The binder, a nanobody, covered a helical stretch of an SRPBCC family protein from Marinococcus, together with neighbouring strands and loops. All structures and binding outcomes here came from computation, and none was measured. Residues are numbered sequentially along each chain, not by an antibody scheme.

Target sequence: MTKPEPISHALTFSSTFSCPAVVLFDVWTSHQHFAHWWPNDHACMYVCESVLAPQGKVLFQQVAPEGYDVWETLTYHEVKEPDSITYTKSFSSPEGEALVLPWMSSFPLEVWHKVTFQEEGSATILTIEEAPYRATEAENQAFWFLREAILTVLKRKMERLEEYVAKLPKE

Starting nanobody: QVQLQESGGGLVQPGGSLRLSCAASGSIFRDSFMGWYRQAPGKQREPVAISNRDGTATYAEPVKGRFTISRDNAQNKVYLQMNSLKPEDTAVYYCWLPEPQRFRASWGQGTQVTVSS

In silico complex, binder last:
Amino acid sequence: MTKPEPISHALTFSSTFSCPAVVLFDVWTSHQHFAHWWPNDHACMYVCESVLAPQGKVLFQQVAPEGYDVWETLTYHEVKEPDSITYTKSFSSPEGEALVLPWMSSFPLEVWHKVTFQEEGSATILTIEEAPYRATEAENQAFWFLREAILTVLKRKMERLEEYVAKLPKE
Amino acid sequence: QVQLQESGGGLVQPGGSLRLSCAASGSIFRDSFMGWYRQAPGKQREPVAISNRDGTATYAEPVKGRFTISRDNAQNKVYLQMNSLKPEDTAVYYCWLPEPQRFRASWGQGTQVTVSS
Repeated sequence: MTKPEPISHALTFSSTFSCPAVVLFDVWTSHQHFAHWWPNDHACMYVCESVLAPQGKVLFQQVAPEGYDVWETLTYHEVKEPDSITYTKSFSSPEGEALVLPWMSSFPLEVWHKVTFQEEGSATILTIEEAPYRATEAENQAFWFLREAILTVLKRKMERLEEYVAKLPKE
Repeated sequence: QVQLQESGGGLVQPGGSLRLSCAASGSIFRDSFMGWYRQAPGKQREPVAISNRDGTATYAEPVKGRFTISRDNAQNKVYLQMNSLKPEDTAVYYCWLPEPQRFRASWGQGTQVTVSS
């Protein structure tokens, strides 16, 4: 099992959490937790499918009062609990068929992700890598074109995860 | 939602220049992303340029070195200076303001740019 060739369009973001890696891994991968921190404020989230295993799929829906209703699916490639996961993710139909949202013309259909959980004393460093998956050159360029917008979304989502983790019961 | 109106399109000879303008109305965030897409007949819309939140710009490969995006936040405008125009630049140019947290974007109605050979 080898790391992909260097990805020239990869985006990386890191954040530190005051919890053990096993806890943060569970918060990321368990649908019970995921549904609480993934959606935007005031959005309802429904997890229709969740299988944490190589080739396992997750299918979920987010509905917000602002009038959006989006579906997403992901497929795990590697699961090394509690250290790392890799998966591809896309927007989808309710049936799980991958699609590209209209405002993201030429954006890659699927985006590869690697999430690592590195325990450092009483804290865990979470690192996220994102890159186009099996993408054309035009799709690579469209992903890179939107990189700052993607990072803005990631940063806000990590802030919500930090808030969620802070509310978890302590030992 | 922001309303966007483009202007400045027209007919120009190869090697010529045009400056597109996009006026935004309604409320916009000072640090919003704003940019330009284009669509040639029978093709999908493709990215041209985006003005990032920190004031830097990103350009699609076909236009690097020839096009310059700029913005005037006080007047809620974004500009696209197009130099060294080529026939393959012929397209409808759309002003574009993404709202990534809402899974949508605002689009202008477009302005035609025609580079005749």

Each trial mutated the baseline, the best design up to that point. The first changed CDR2 threonine 58 to serine, where the threonine rested on the target's Phe145. The design scored level with the baseline. Serine only grazed target Phe145 and Arg147, suggesting that the lost methyl group contributed little.

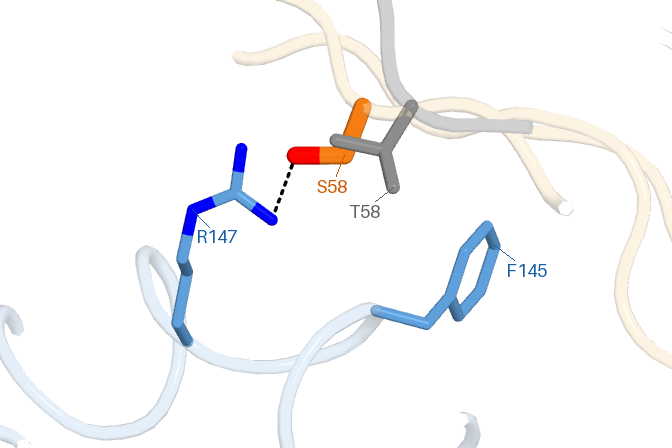
Threonine 58 to serine near target Phe145 and Arg147, with the old side chain gray, the new orange and the target blue. These views use one predicted model apiece and draw its polar contacts as dashes; the text goes by what most predictions agree on, which may be fewer bonds.

Trial 2 changed CDR3 arginine 104 to histidine. The arginine had brushed target Glu66 and Trp103. Predicted affinity held steady. Histidine still skimmed Trp103, and the position seemed peripheral.

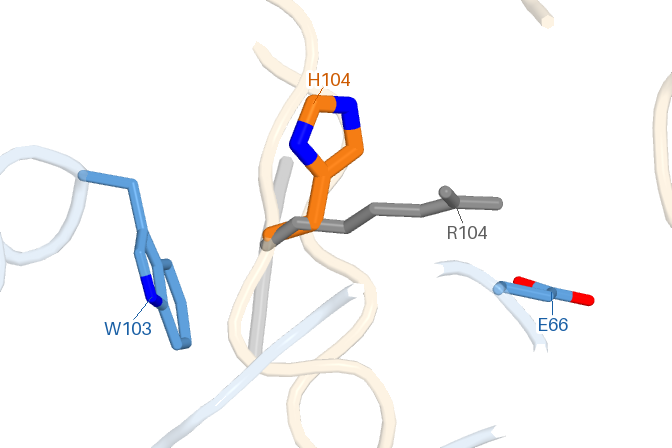
Arginine 104 to histidine, with target Glu66 and Trp103.

Trial 3 took CDR1 phenylalanine 33, which lay against Glu148 and Ala149 of the target helix, to tyrosine. No change in affinity was expected. Tyrosine hydrogen-bonded to target Thr152 but left Glu148, perhaps an even trade.

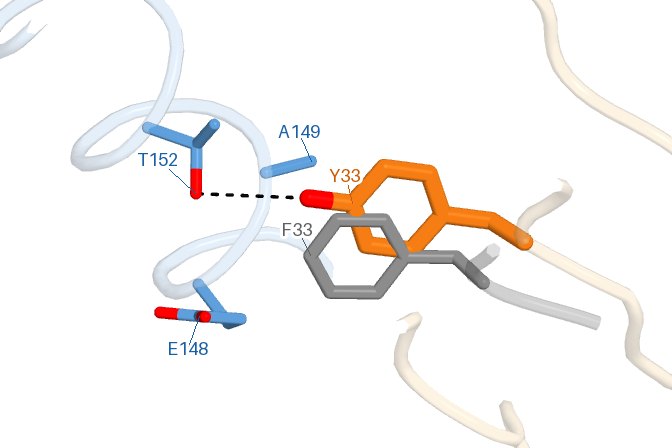
Phenylalanine 33 to tyrosine, with target Glu148, Ala149 and Thr152.

Trial 4 paired phenylalanine 33 to tyrosine with isoleucine 50 to leucine, at a CDR2 position touching target Phe145. The pair tied with the baseline. Tyrosine behaved as before, and leucine, similarly sized and nonpolar, kept the Phe145 contact.

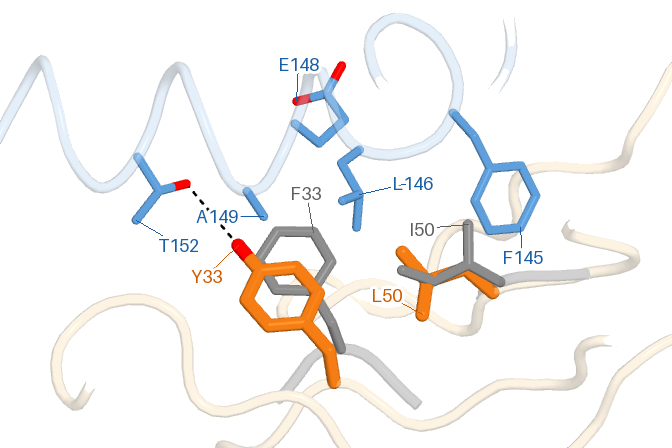
Phenylalanine 33 to tyrosine and isoleucine 50 to leucine, with target Phe145, Ala149 and Thr152.

Trial 5 combined glutamine 101 to methionine with arginine 104 to isoleucine. The CDR3 glutamine had leaned on target Arg156 and hydrogen-bonded through its backbone to target Asn40. Modelled affinity stayed about the same. Methionine added packing on Asn40 and target Val153, without evident benefit, while isoleucine merely brushed target Trp103.

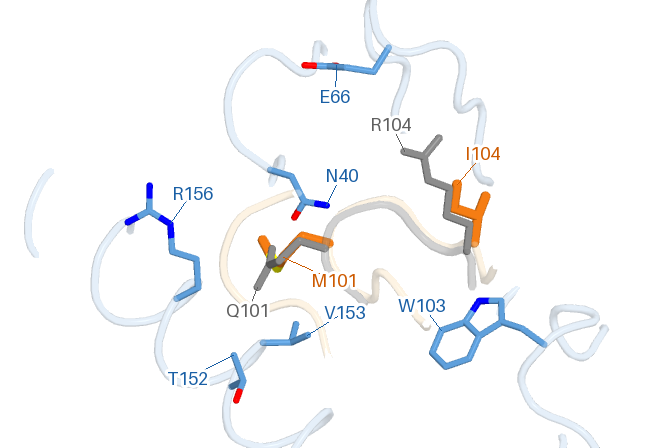
Glutamine 101 to methionine and arginine 104 to isoleucine, with target Asn40, Trp103, Val153 and Arg156.

Trial 6 changed CDR1 serine 32, which had no lasting target contact, to asparagine. It scored alongside the baseline, probably because asparagine made none either.

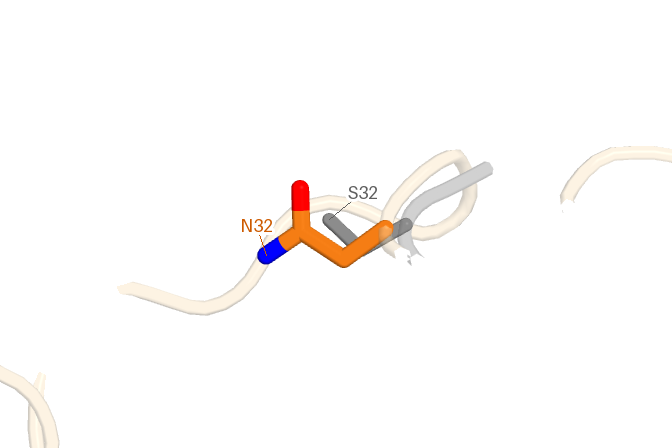
Serine 32 to asparagine, with no target residue close enough to draw.

Trial 7 replaced glutamine 101, beside target Asn40 and Arg156, with isoleucine. Expected affinity was essentially unchanged. Isoleucine kept the backbone bond and packed on Asn40 but lost Arg156, possibly because of its shorter reach.

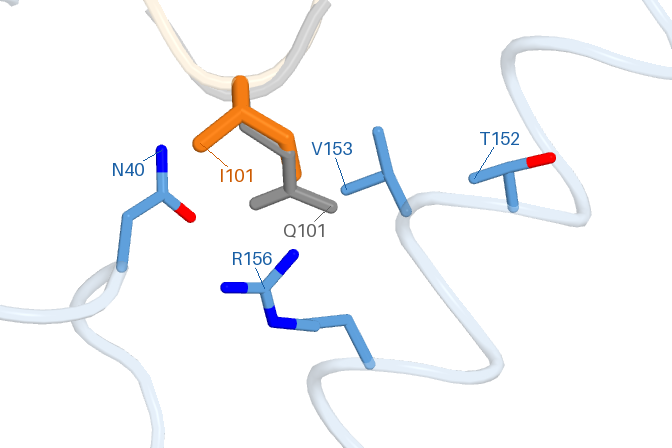
Glutamine 101 to isoleucine, with target Asn40, Val153 and Arg156.

Trial 8 changed CDR2 threonine 56, which did not steadily touch the target, to isoleucine. This was expected to enhance affinity and became the baseline. Isoleucine settled against target Glu148, plausibly because glutamate offers a nonpolar stem beneath its charged tip. Elsewhere, binder Asp31 gained a salt bridge to target Arg156, although binder Arg30 brought a like charge nearby, so the cause may not have been purely local.

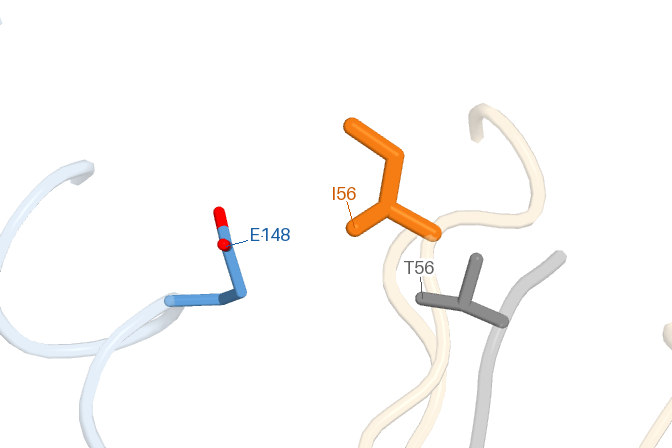
Threonine 56 to isoleucine, with target Glu148.

Trial 9 made two CDR3 mutations, proline 100 to arginine and phenylalanine 103 to arginine. The proline had touched target Trp103 and Val153. The phenylalanine had nestled among target Gln62, Tyr68, Val70, Phe91 and Leu101, its backbone hydrogen-bonding to Trp103. The design scored far below the baseline, and its placement on the target was too uncertain to assign contacts. Charges probably suited these largely nonpolar surroundings poorly, though neither mutation was tested alone.

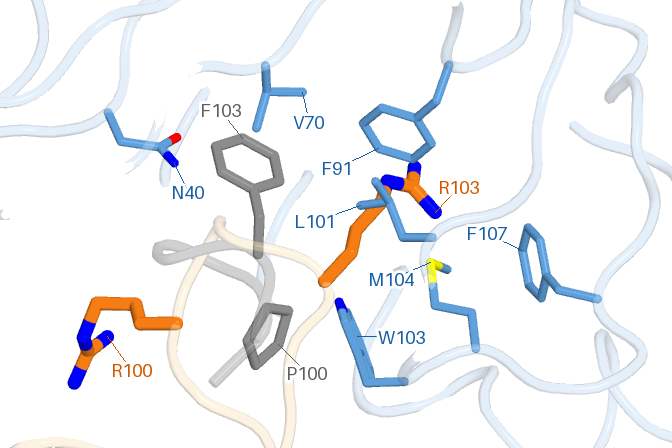
Proline 100 to arginine and phenylalanine 103 to arginine, laid onto the earlier design's pose, with target Val70, Phe91, Leu101 and Trp103.

Trial 10 changed phenylalanine 33, now against target Glu148, Ala149 and Thr152, to asparagine. This was expected to reduce affinity sharply. Only the Ala149 contact survived, suggesting that a small polar side chain could not cover this part of the helix.

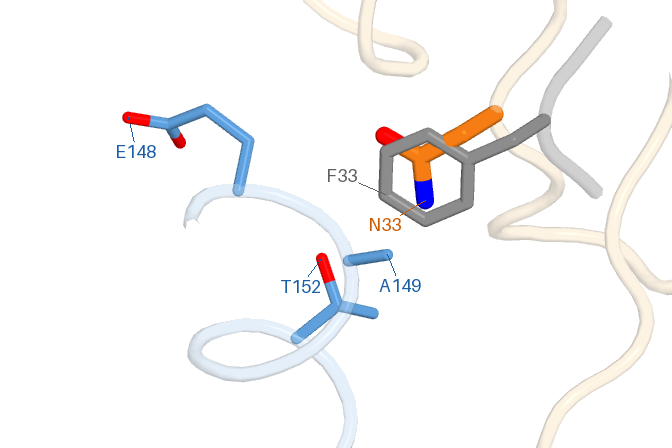
Phenylalanine 33 to asparagine, with target Glu148, Ala149 and Thr152.

Trial 11 joined arginine 102 to asparagine with alanine 105 to valine. These CDR3 residues had rested on target Tyr68 and Trp103, respectively. The pair scored below the baseline. Both replacements kept those partners, but binder Pro100 lost Trp103. Valine may have crowded the tryptophan, or the arginine may have been missed.

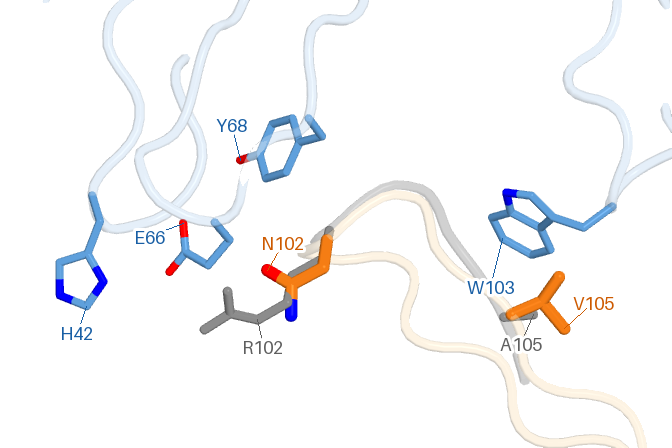
Arginine 102 to asparagine and alanine 105 to valine, with target Tyr68 and Trp103.

Trial 12 changed phenylalanine 103, in the pocket around target Val70 and Phe91, to tyrosine. Predicted affinity hardly moved. The ring kept most of its packing and gained hydrogen bonds to target Asn40 and Gln62, which may only have repaid the cost of taking a hydroxyl out of water.

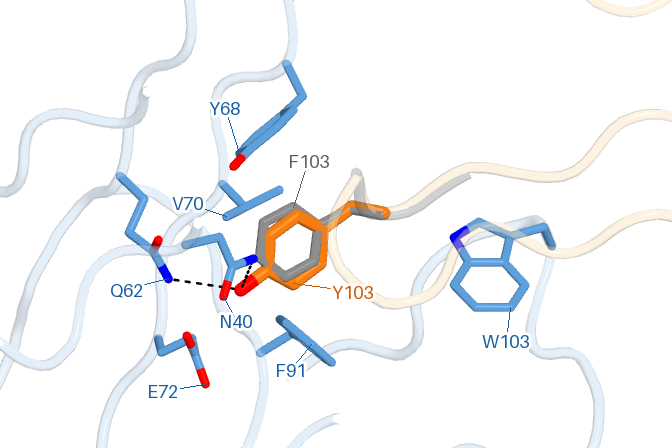
Phenylalanine 103 to tyrosine, with target Asn40, Gln62, Val70 and Phe91.

Trial 13 combined phenylalanine 103 to tyrosine with phenylalanine 29 to serine, at a CDR1 position lacking steady target contact. The design matched the baseline. Tyrosine formed the same hydrogen bonds, and serine stayed off the interface.

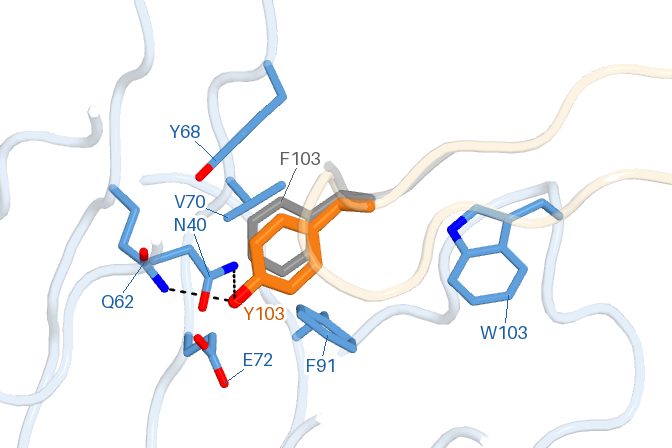
Phenylalanine 103 to tyrosine, with target Asn40, Gln62, Tyr68 and Phe91.

Trial 14 changed glutamine 101 to leucine. In this baseline, the glutamine made only its backbone bond to target Asn40. The design scored above the baseline and replaced it. Leucine kept that bond and packed on target Asn40, Val153 and Arg156, while binder Arg30 no longer sat near Arg156. Nonpolar packing may have helped, but methionine had reached the same residues without a gain, in an earlier baseline and with a second mutation. Contacts alone therefore did not explain the result.

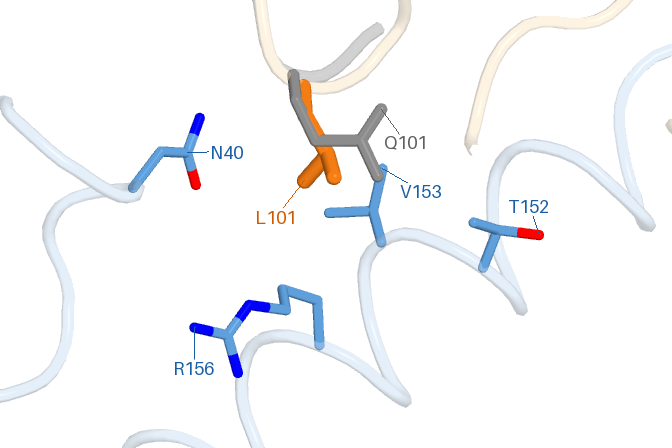
Glutamine 101 to leucine, with target Asn40, Val153 and Arg156.

Trial 15 combined phenylalanine 33 to leucine with threonine 58 to serine. The old residues had touched target Glu148, Ala149 and Thr152, and target Phe145, respectively. Together the mutations were expected to enhance affinity, and both were carried forward. Leucine retained Glu148 and Ala149, serine kept Phe145 and hydrogen-bonded to target Arg147, and binder Asn52 bonded to Glu148. Smaller side chains may have let the helix sit more snugly. Serine alone had been neutral, but in a different baseline, so the credit could not be divided.

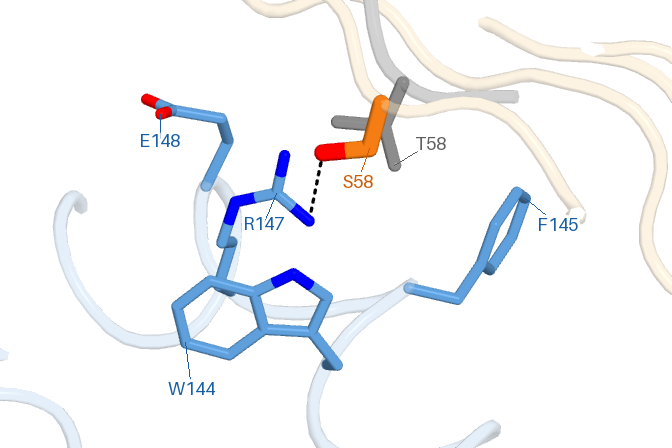
Threonine 58 to serine, with target Phe145, Arg147 and Glu148.

Trial 16 changed phenylalanine 103, still in its pocket, to tyrosine in the updated baseline. The two scored alike. Hydrogen bonds to target Asn40 and Gln62 formed again, suggesting that the pocket tolerated a hydroxyl without rewarding it.

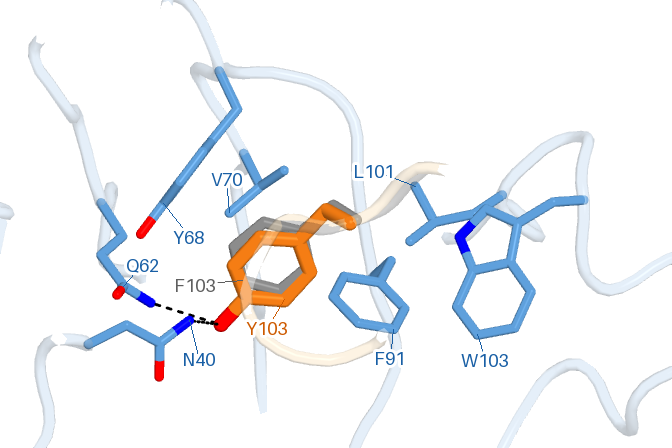
Phenylalanine 103 to tyrosine, with target Asn40, Gln62, Tyr68 and Val70.

Trial 17 changed alanine 105, against target Trp103, to methionine. A large reduction in affinity was predicted. Methionine touched the same tryptophan, so the contacts offered no explanation. Limited room would fit both this result and the one involving valine.

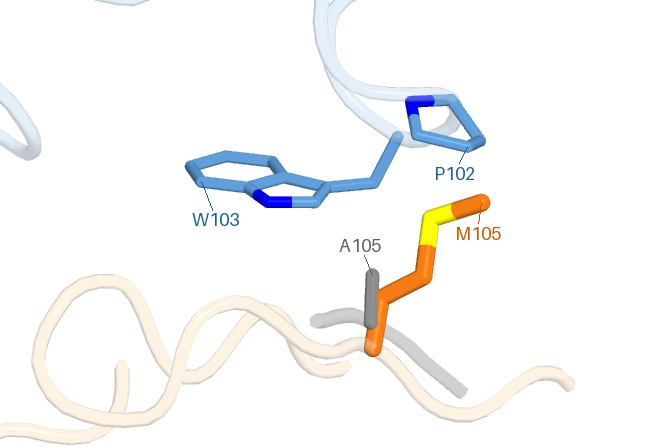
Alanine 105 to methionine, with target Pro102 and Trp103.

Trial 18 paired leucine 33 to tyrosine with arginine 104 to valine. The leucine had lain on target Glu148 and Ala149, and the arginine had grazed target Trp103. The design scored far below the baseline. Tyrosine kept that packing and hydrogen-bonded to target Thr152 and the Glu148 backbone, while valine still grazed Trp103. However, binder Asn52 lost Glu148, and binder Pro100 and Leu101 lost target Val153 and Asn40, respectively. The ring may have disturbed the fit, but tyrosine had been tolerated earlier and valine was never tested alone.

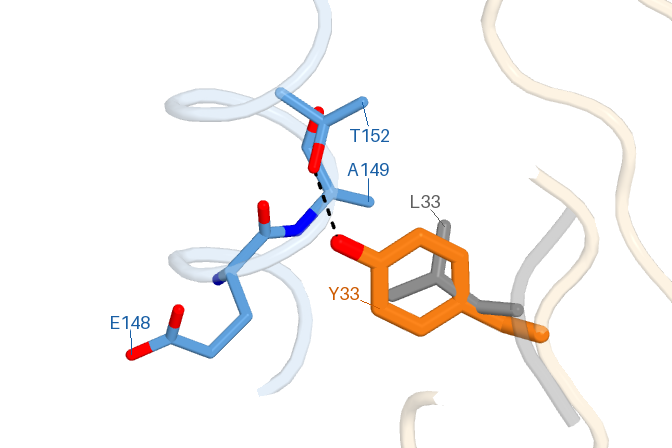
Leucine 33 to tyrosine, with target Glu148, Ala149 and Thr152.

The best design came from trial 15 and carried phenylalanine 33 to leucine, threonine 56 to isoleucine, threonine 58 to serine and glutamine 101 to leucine. It scored far above the starting nanobody, with a confidently predicted interface.

Final nanobody: QVQLQESGGGLVQPGGSLRLSCAASGSIFRDSLMGWYRQAPGKQREPVAISNRDGIASYAEPVKGRFTISRDNAQNKVYLQMNSLKPEDTAVYYCWLPEPLRFRASWGQGTQVTVSS

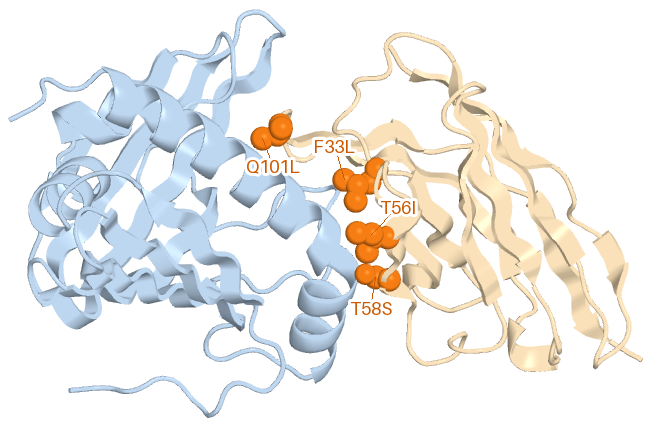
The final complex, with the target pale blue, the binder pale orange and side chains differing from the start as orange spheres.

The predictions favored nonpolar cover for the target helix. Binder Tyr37, Pro47, Ile50 and Trp96 gathered around target Phe145, while binder Leu33 and Ile56 lay on target Glu148, and binder Leu101 reached target Val153 and Arg156. Binder Asn52 and Ser58 supplied hydrogen bonds to target Glu148 and Arg147. In CDR3, the predictions favored keeping an aromatic ring at 103 for the pocket around target Val70 and Phe91, and small alanine at 105 beside binder Trp96, Pro98 and Pro100 on target Trp103. They argued against asparagine at 33, bulk at 105, arginines at both 100 and 103, and tyrosine 33 combined with valine 104. Extra hydrogen bonds alone were no reliable route to better predicted affinity.